Researcher: What surface does this nanobody cover on its target, a DUF6057 family protein from Bacteroidales?

The target sequence, possibly a single domain, is: MLNLGPELSYLCDRDSTNRMAFEYLMSNLILSNQITRFAENLGRIRNFAYPSLPRLYEEALYSYKLGVDDETFQALGFTISQETEKRFRNYYILYQHKELKKLKEQFGDTFWYYLHFLSPYGNKIIDK

The starting nanobody is: EVQLVESGGGLVQAGGSLRLSCVASGITLKKIFNAWYRQPPGNERDWVATIEDDDTDYADSVKGRFTVSRDNAKNTLYLQMNSLEPEDTATYYCWDFVFNIWGQGTLVTVSS

Computed backbone of the complex, before any changes:
Amino acid sequence: MLNLGPELSYLCDRDSTNRMAFEYLMSNLILSNQITRFAENLGRIRNFAYPSLPRLYEEALYSYKLGVDDETFQALGFTISQETEKRFRNYYILYQHKELKKLKEQFGDTFWYYLHFLSPYGNKIIDK
Amino acid sequence: EVQLVESGGGLVQAGGSLRLSCVASGITLKKIFNAWYRQPPGNERDWVATIEDDDTDYADSVKGRFTVSRDNAKNTLYLQMNSLEPEDTATYYCWDFVFNIWGQGTLVTVSS
């Protein structure tokens, strides 16, 4: 049995310049639906020369923003692009109207679609 | 830790009323899409009611009898159920769209 989250977090703490450990940690948190832990660890990105947030990171971060109060989100020091906000609004409209074919075609590569339709971790939040 | 915890279920006679609560922790319910679902014994989960901001929507089978609401100060979602019928018997779940999380459920049994 392997719990990758704590091991990857340990590696990041031990060497803040270890990009591979950071990227595997963030991918693990995203794929396991640990949105809160993803947001709490996103600040580590400042140790690296990313020109902008990867799209999937920004999508997951937006979900976090929607789930916490404004002060909590502002404390992270990140901003969400207007494009991501518009894309989520369009995703939400298609979801509400049960336009499932269009939803998959237009948003099937997004974190939001993964979270709702593909993730094996469905209705589970891992927080330990 | 993000959690949704339902309460308020129980046994009630037909025609009676019951109020369910869903208390959230680790997530702020304002501004997000939340819903109530129910799962009758031996059946799949059915949508019951949705709230987004102050906009609400209901399944045809519960319109006029059920009311969904939210108390932001208590971070709690409510489902007021009036004029209960035996077919309302189910485990009731609250759900959050943004994180795609469910509570553990609370059982409602309506006797005739």

Modeller: It covers a largely helical surface rich in aromatic side chains, along with neighbouring loops. Numbering runs sequentially along each chain, with no antibody scheme. The structures are computed, and every effect on binding comes from a calculated interface score, not a measurement. Each mutant is built on, and compared with, the best design so far, called the incumbent.

Researcher: What do F33Y in CDR1 and F97L in CDR3 do?

Modeller: The mutant is predicted to bind worse. The binder's Phe97 lies against target Phe88, Tyr91, Tyr92, Tyr95 and His116, and its backbone hydrogen-bonds to His116. Leucine keeps that bond but loses Phe88 and Tyr91, perhaps for want of a broad ring. Binder Tyr33 retains target Tyr92 but gives up Gln96.

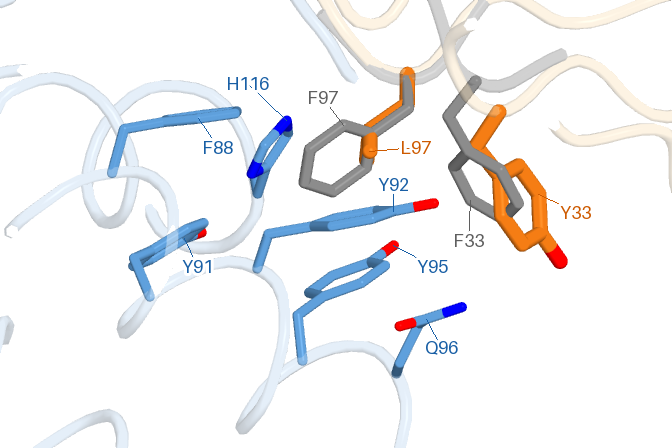
F97L and F33Y among target Phe88, Tyr91, Tyr92, Tyr95, Gln96 and His116, with old side chains gray, new ones orange and target residues blue. These views use one predicted model apiece and draw its polar contacts as dashes; some don't hold up in repeat predictions, and the text doesn't count them.

Researcher: And I32L with F99N?

Modeller: It comes out behind in the prediction. Either residue at CDR1 position 32 touches target Leu66. In CDR3, Phe99 covers target Ile35, Tyr64 and Gly67, whereas the small, polar asparagine only grazes other residues. The pose shifts, and a new salt bridge from binder Glu52 to target Arg89 apparently cannot compensate.

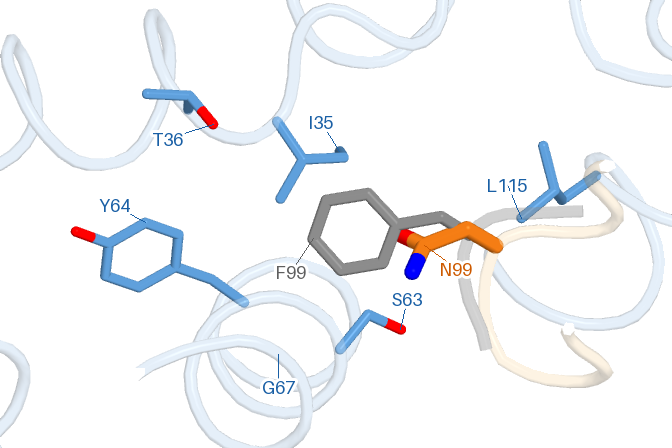
F99N near target Ile35, Ser63, Tyr64 and Gly67.

Researcher: How about I27F and F97M?

Modeller: This is expected to be a much weaker binder. Methionine reaches most of Phe97's partners but misses target Phe88, and a flexible chain may fit the aromatic cluster less well. In CDR1, Ile27 rests on target Gly67, which phenylalanine hardly reaches.

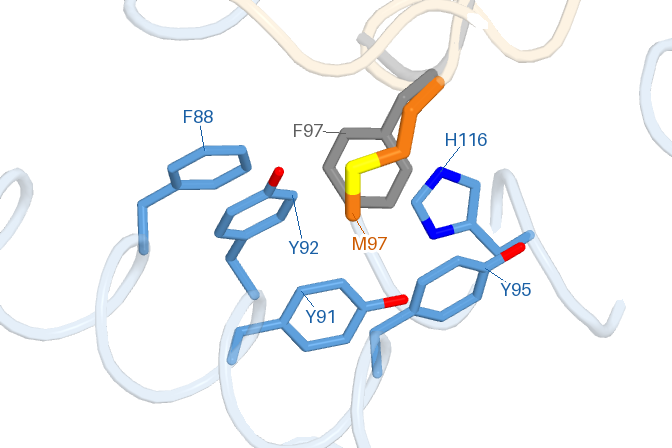
F97M beside target Phe88, Tyr91, Tyr92, Tyr95 and His116.

Researcher: What of E52A, F97Y and N100S together?

Modeller: They are far inferior by the score, and no reliable pose emerges. In the incumbent, Glu52 in CDR2 hydrogen-bonds to target Tyr92, and Asn100 in CDR3 to the backbone of target Leu115. Shortening both could remove those bonds, while tyrosine adds a hydroxyl to accommodate. Their effects cannot be separated.

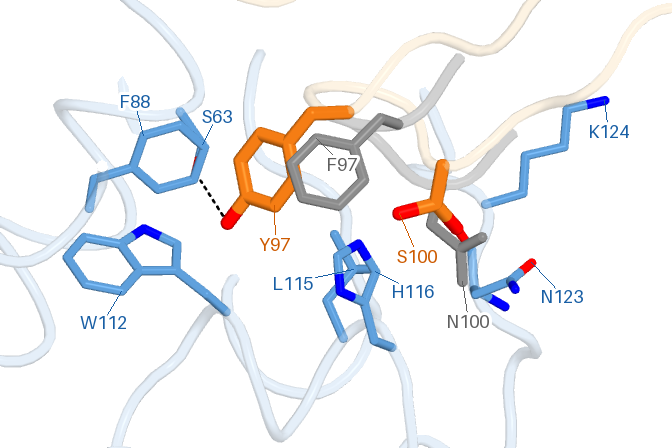
F97Y and N100S with target Phe88, Leu115 and His116.

Researcher: What happens with F33I, D57E and F99H?

Modeller: The mutant is predicted to bind better and becomes the incumbent. Binder His99 trades phenylalanine's hydrophobic contacts for a hydrogen bond to the backbone of target Ser63. In CDR2, the longer Glu57 hydrogen-bonds to target Gln96, where aspartate had no stable partner. Ile33 keeps target Tyr92. The pose shifts, bringing binder Lys31 onto target Leu66 and taking Glu52 off Tyr92. The new bonds plausibly help, though no substitution is isolated.

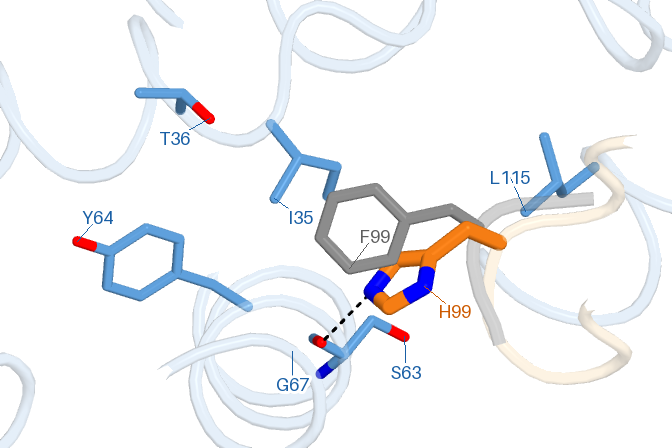
F99H near target Ile35, Ser63, Tyr64 and Gly67.

Researcher: What about I27Y with I33L?

Modeller: That pair is predicted to diminish binding. Tyr27 only brushes target Gly67, as isoleucine does in this pose, and Leu33 still meets target Tyr92. Framework Trp102 loses a hydrogen bond to target Asn123, but the contacts offer no clear explanation.

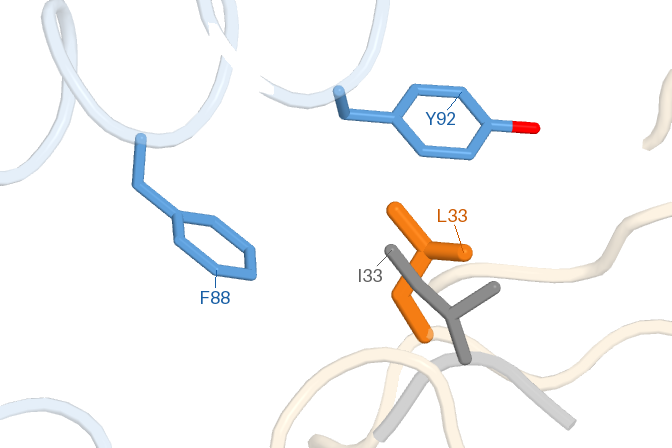
I33L beside target Phe88 and Tyr92.

Researcher: And K31Y with N100D?

Modeller: The prediction puts it far behind. Binder Lys31 touches target Leu66 and forms a salt bridge with Asp70; tyrosine holds neither. Binder Asn100 hydrogen-bonds to the backbones of target Leu115 and Gly122, but in the shifted pose aspartate merely skims target Lys101 and Lys104. Unlike an amide, a carboxylate cannot donate a hydrogen bond to a backbone carbonyl, which may matter here.

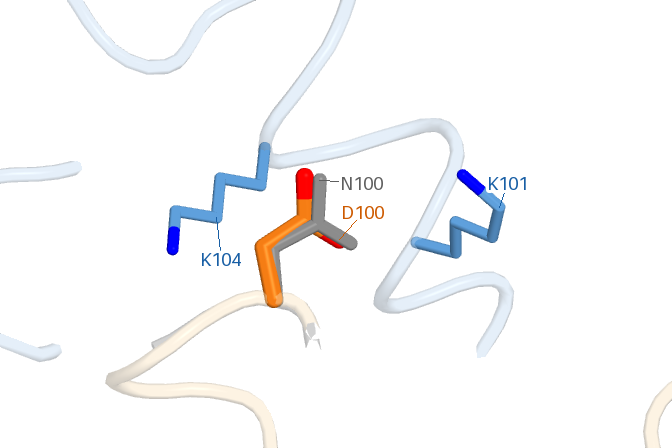
N100D near target Lys101 and Lys104, with the old binder laid onto the new pose.

Researcher: How do I33V and W95Y fare?

Modeller: They give what is expected to be a weaker binder. Val33 keeps target Tyr92. The tyrosine replacing Trp95 in CDR3 still lies against the target's own Tyr95 and adds a hydrogen bond, while framework Glu44 and Asp46 gain salt bridges to target Lys98. However, binder Thr28 loses target Val68, and His99 no longer packs against target Ser63. The added polar contacts seem not to repay the lost packing.

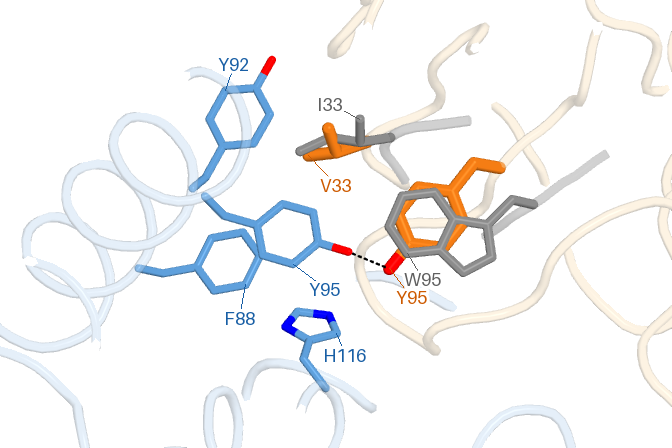
W95Y and I33V with target Phe88, Tyr92, Tyr95 and His116.

Researcher: What do T28V and K31N do in CDR1?

Modeller: They are predicted to boost binding, and both are carried forward. Like threonine, Val28 makes a backbone-to-backbone hydrogen bond with target Gly67 and touches Val68, a neighbour its nonpolar side chain may suit better. Asn31 keeps target Leu66 without the Asp70 salt bridge, so that bridge looks dispensable. Binder Val98 also gains target Phe88, while Trp102 loses its bond to target Asn123.

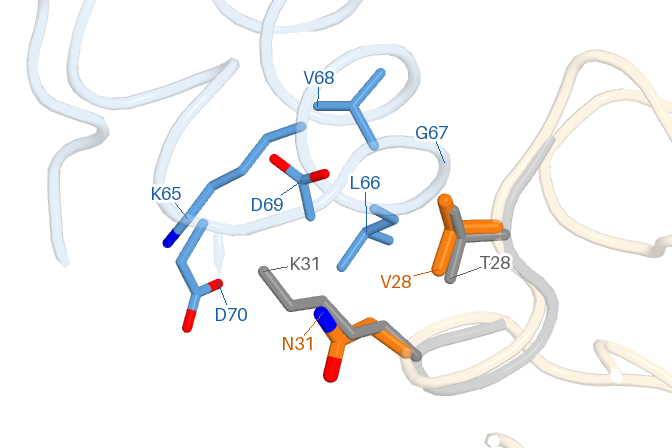
T28V and K31N along target Leu66, Gly67, Val68 and Asp70.

Researcher: And V28N, I33L and F97I?

Modeller: This mutant is predicted to bind far worse, with no dependable pose. The residues replaced all make nonpolar contacts, with target Val68, Tyr92 and the aromatic cluster respectively. Disturbing them together may leave too little to anchor the binder.

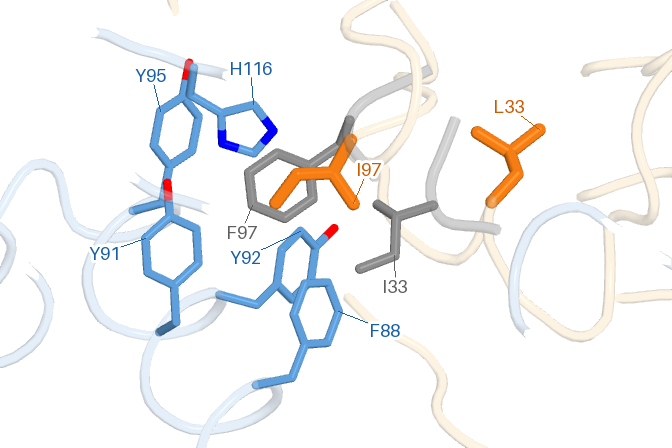
F97I and I33L with target Phe88, Tyr91, Tyr92, Tyr95 and His116.

Researcher: What about I32L with N34L?

Modeller: It is superior by the score and takes over as incumbent. Leu32 touches target Leu66 just as isoleucine does, neither residue at CDR1 position 34 has a lasting target contact, and binder Val98 loses target Phe88. The contacts do not explain the gain; an effect on the loop's shape is possible.

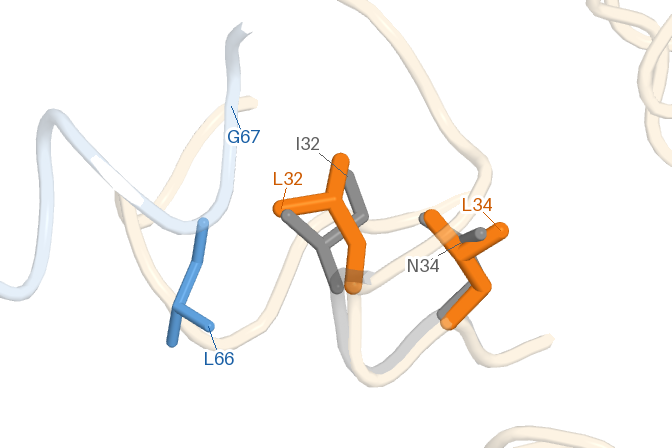
I32L and N34L near target Leu66 and Gly67.

Researcher: How does I27V with F97I compare?

Modeller: It comes out far behind in the prediction. Val27 still rests on target Gly67. Ile97 keeps the backbone bond to target His116 but packs only against Tyr92, suggesting that a short, branched side chain cannot span the cluster.

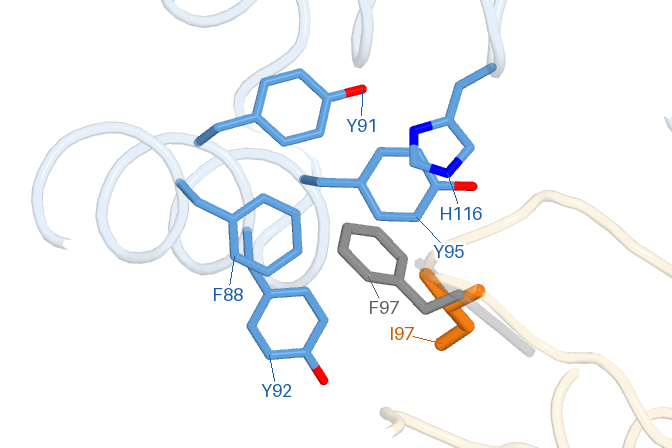
F97I facing target Phe88, Tyr91, Tyr92, Tyr95 and His116.

Researcher: And I27L with V98K?

Modeller: A much weaker binder is expected. Leu27 preserves the contact with target Gly67. In CDR3, Val98 sits against target Ser63 and Leu66, whereas lysine leaves Ser63 and lies against Leu66 and Phe88. Placing an unpaired charge beside these hydrophobic residues is probably costly.

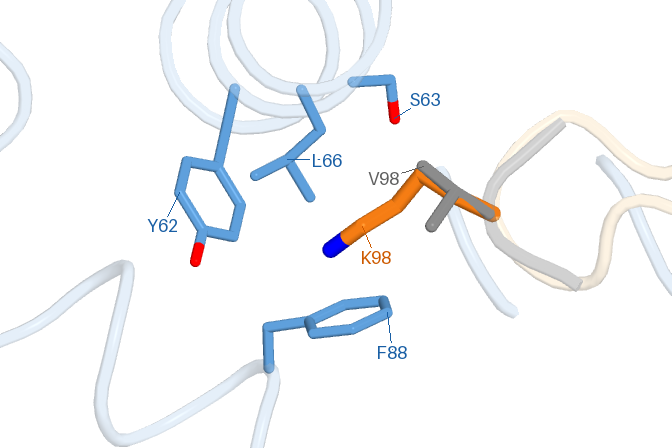
V98K among target Tyr62, Ser63, Leu66 and Phe88.

Researcher: What do V98Q and N100E give?

Modeller: They are predicted to diminish binding sharply, and the pose is too uncertain to assign contacts. Glutamine puts a longer, polar group where valine meets target Leu66, and glutamate lacks the amide that can donate to the backbone of target Leu115. Either could be responsible.

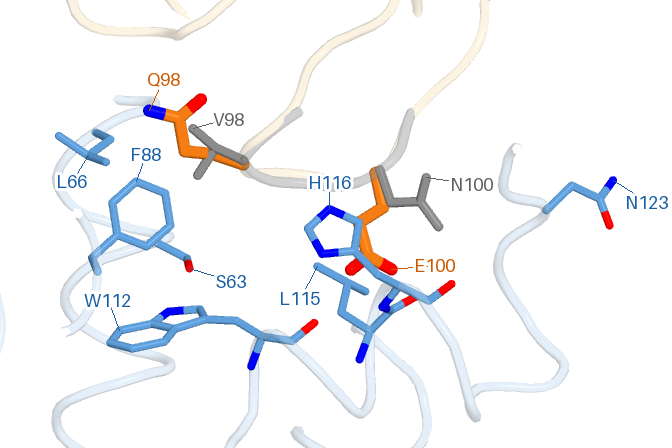
N100E and V98Q near target Ser63, Leu66, Leu115 and His116, with the mutant laid onto the earlier design's pose.

Researcher: What about F97W and H99W?

Modeller: The mutant is about level by the score, so the incumbent stays. Trp97 keeps all of phenylalanine's partners. Trp99, which like histidine has a ring NH, keeps the bond to target Ser63 and adds Ile35, Tyr64 and Gly67. The wider contact brings no net predicted gain, though one substitution could be offsetting the other.

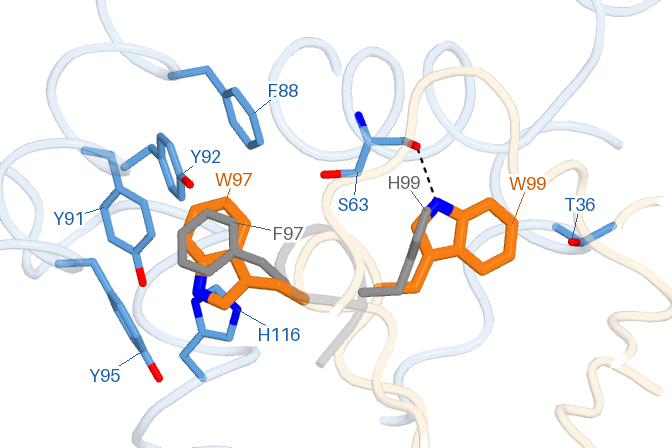
F97W and H99W with target Ser63, Phe88, Tyr91, Tyr92, Tyr95 and His116.

Researcher: And V28S with V98T?

Modeller: This one is predicted to bind worse. Ser28 keeps the backbone bond to target Gly67 and the Val68 contact. Thr98 holds target Leu66 and exchanges Ser63 for Phe88. Each substitution brings a hydroxyl to a nonpolar neighbour, which may be the cost.

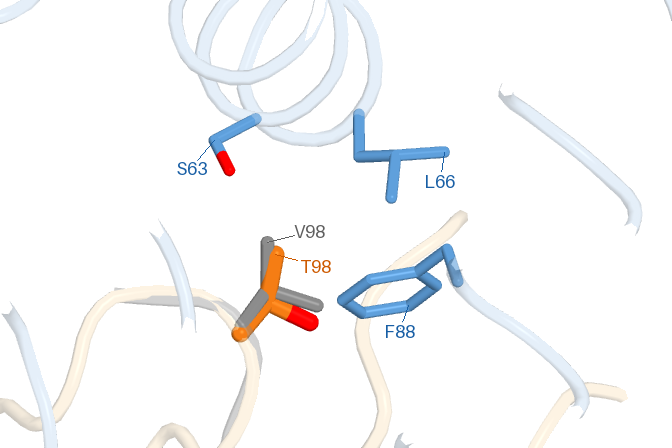
V98T beside target Ser63, Leu66 and Phe88.

Researcher: How do N31I and F97W do together?

Modeller: They are far inferior by the score. Ile31 still touches target Leu66, Trp97 retains the whole cluster, and binder Lys30 gains a salt bridge to target Asp70, so the contacts leave the drop unexplained. Isoleucine may suit the loop poorly, or Trp97 may be tolerated only alongside Trp99.

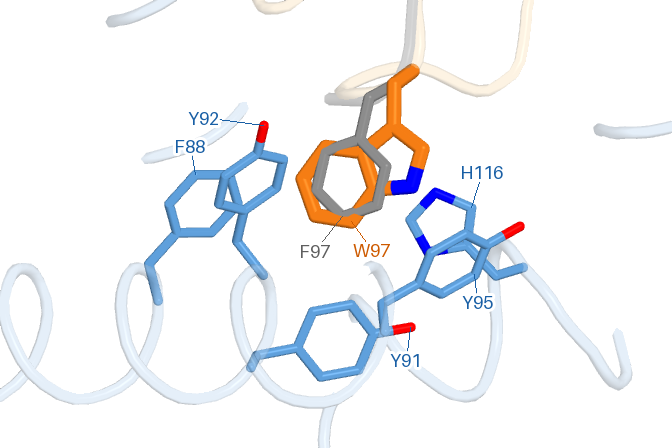
F97W among target Phe88, Tyr91, Tyr92, Tyr95 and His116.

Researcher: What of E57S, F97N and N100D?

Modeller: The prediction places them far behind, without a trustworthy pose. Serine is probably too short to reach target Gln96, asparagine offers the aromatic cluster little nonpolar surface, and aspartate again removes the donor facing target Leu115.

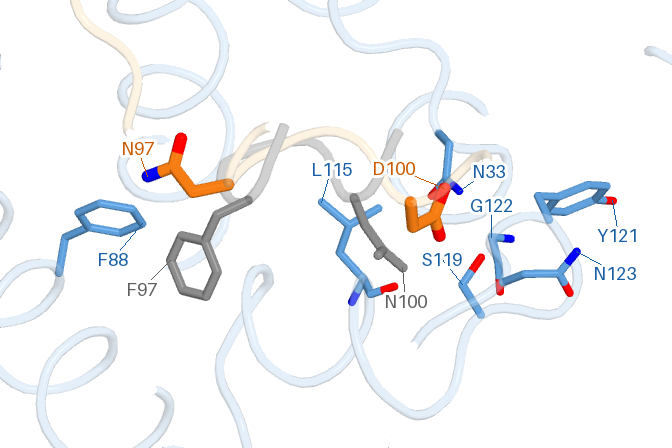
F97N and N100D near target Phe88, Leu115 and Gly122, with the mutant laid onto the earlier design's pose.

Researcher: And I27L with N31S?

Modeller: Predicted binding is essentially unchanged, and the incumbent remains. Leu27 keeps target Gly67, and Ser31 keeps target Leu66. Since I27L is tolerated here, V98K is the likelier cause of the earlier drop when those two were paired.

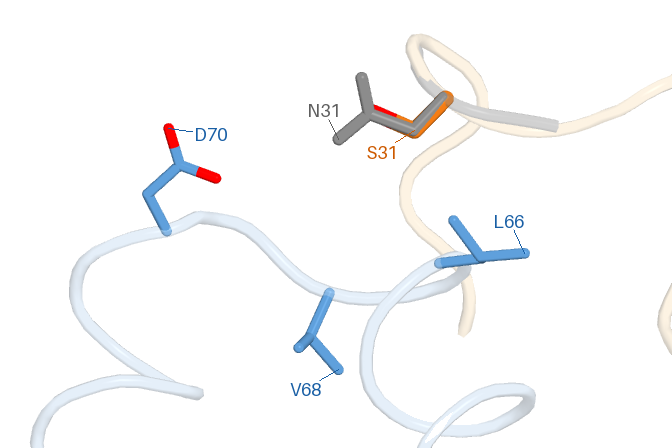
N31S near target Leu66, Val68 and Asp70.

Researcher: Which design is best overall?

Modeller: The one carrying T28V, K31N, I32L, F33I, N34L, D57E and F99H. It is predicted to bind far better than the start, with a confidently modelled interface.

Its sequence is: EVQLVESGGGLVQAGGSLRLSCVASGIVLKNLILAWYRQPPGNERDWVATIEDDDTEYADSVKGRFTVSRDNAKNTLYLQMNSLEPEDTATYYCWDFVHNIWGQGTLVTVSS

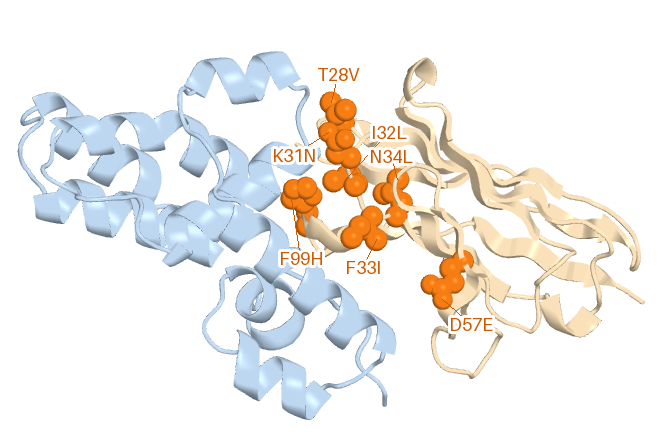
The final complex, with the target pale blue, the binder pale orange and side chains that differ from the start as orange spheres.

Researcher: So what does this target want from a binder?

Modeller: The predictions favor phenylalanine at binder position 97, spanning target Phe88, Tyr91, Tyr92, Tyr95 and His116, with Trp95 and Ile33 packing alongside. They favor a small nonpolar residue at 98 against target Leu66, a ring that can hydrogen-bond at 99 facing target Ser63, and asparagine at 100 for the backbone of target Leu115.

In CDR1, they favor aliphatic residues at 27, 28 and 32 and a small polar one at 31, along target Leu66 to Val68, with Leu34 making no stable target contact. In CDR2, Glu57 reaches target Gln96, and Glu52 pairs with target Arg89 in the final model.

Since every mutant combines substitutions, these preferences are inferences. The predictions argue against nonaromatic residues at 97, polar or charged ones at 98, acids at 100, aromatic rings at 27, and giving up packing for extra salt bridges.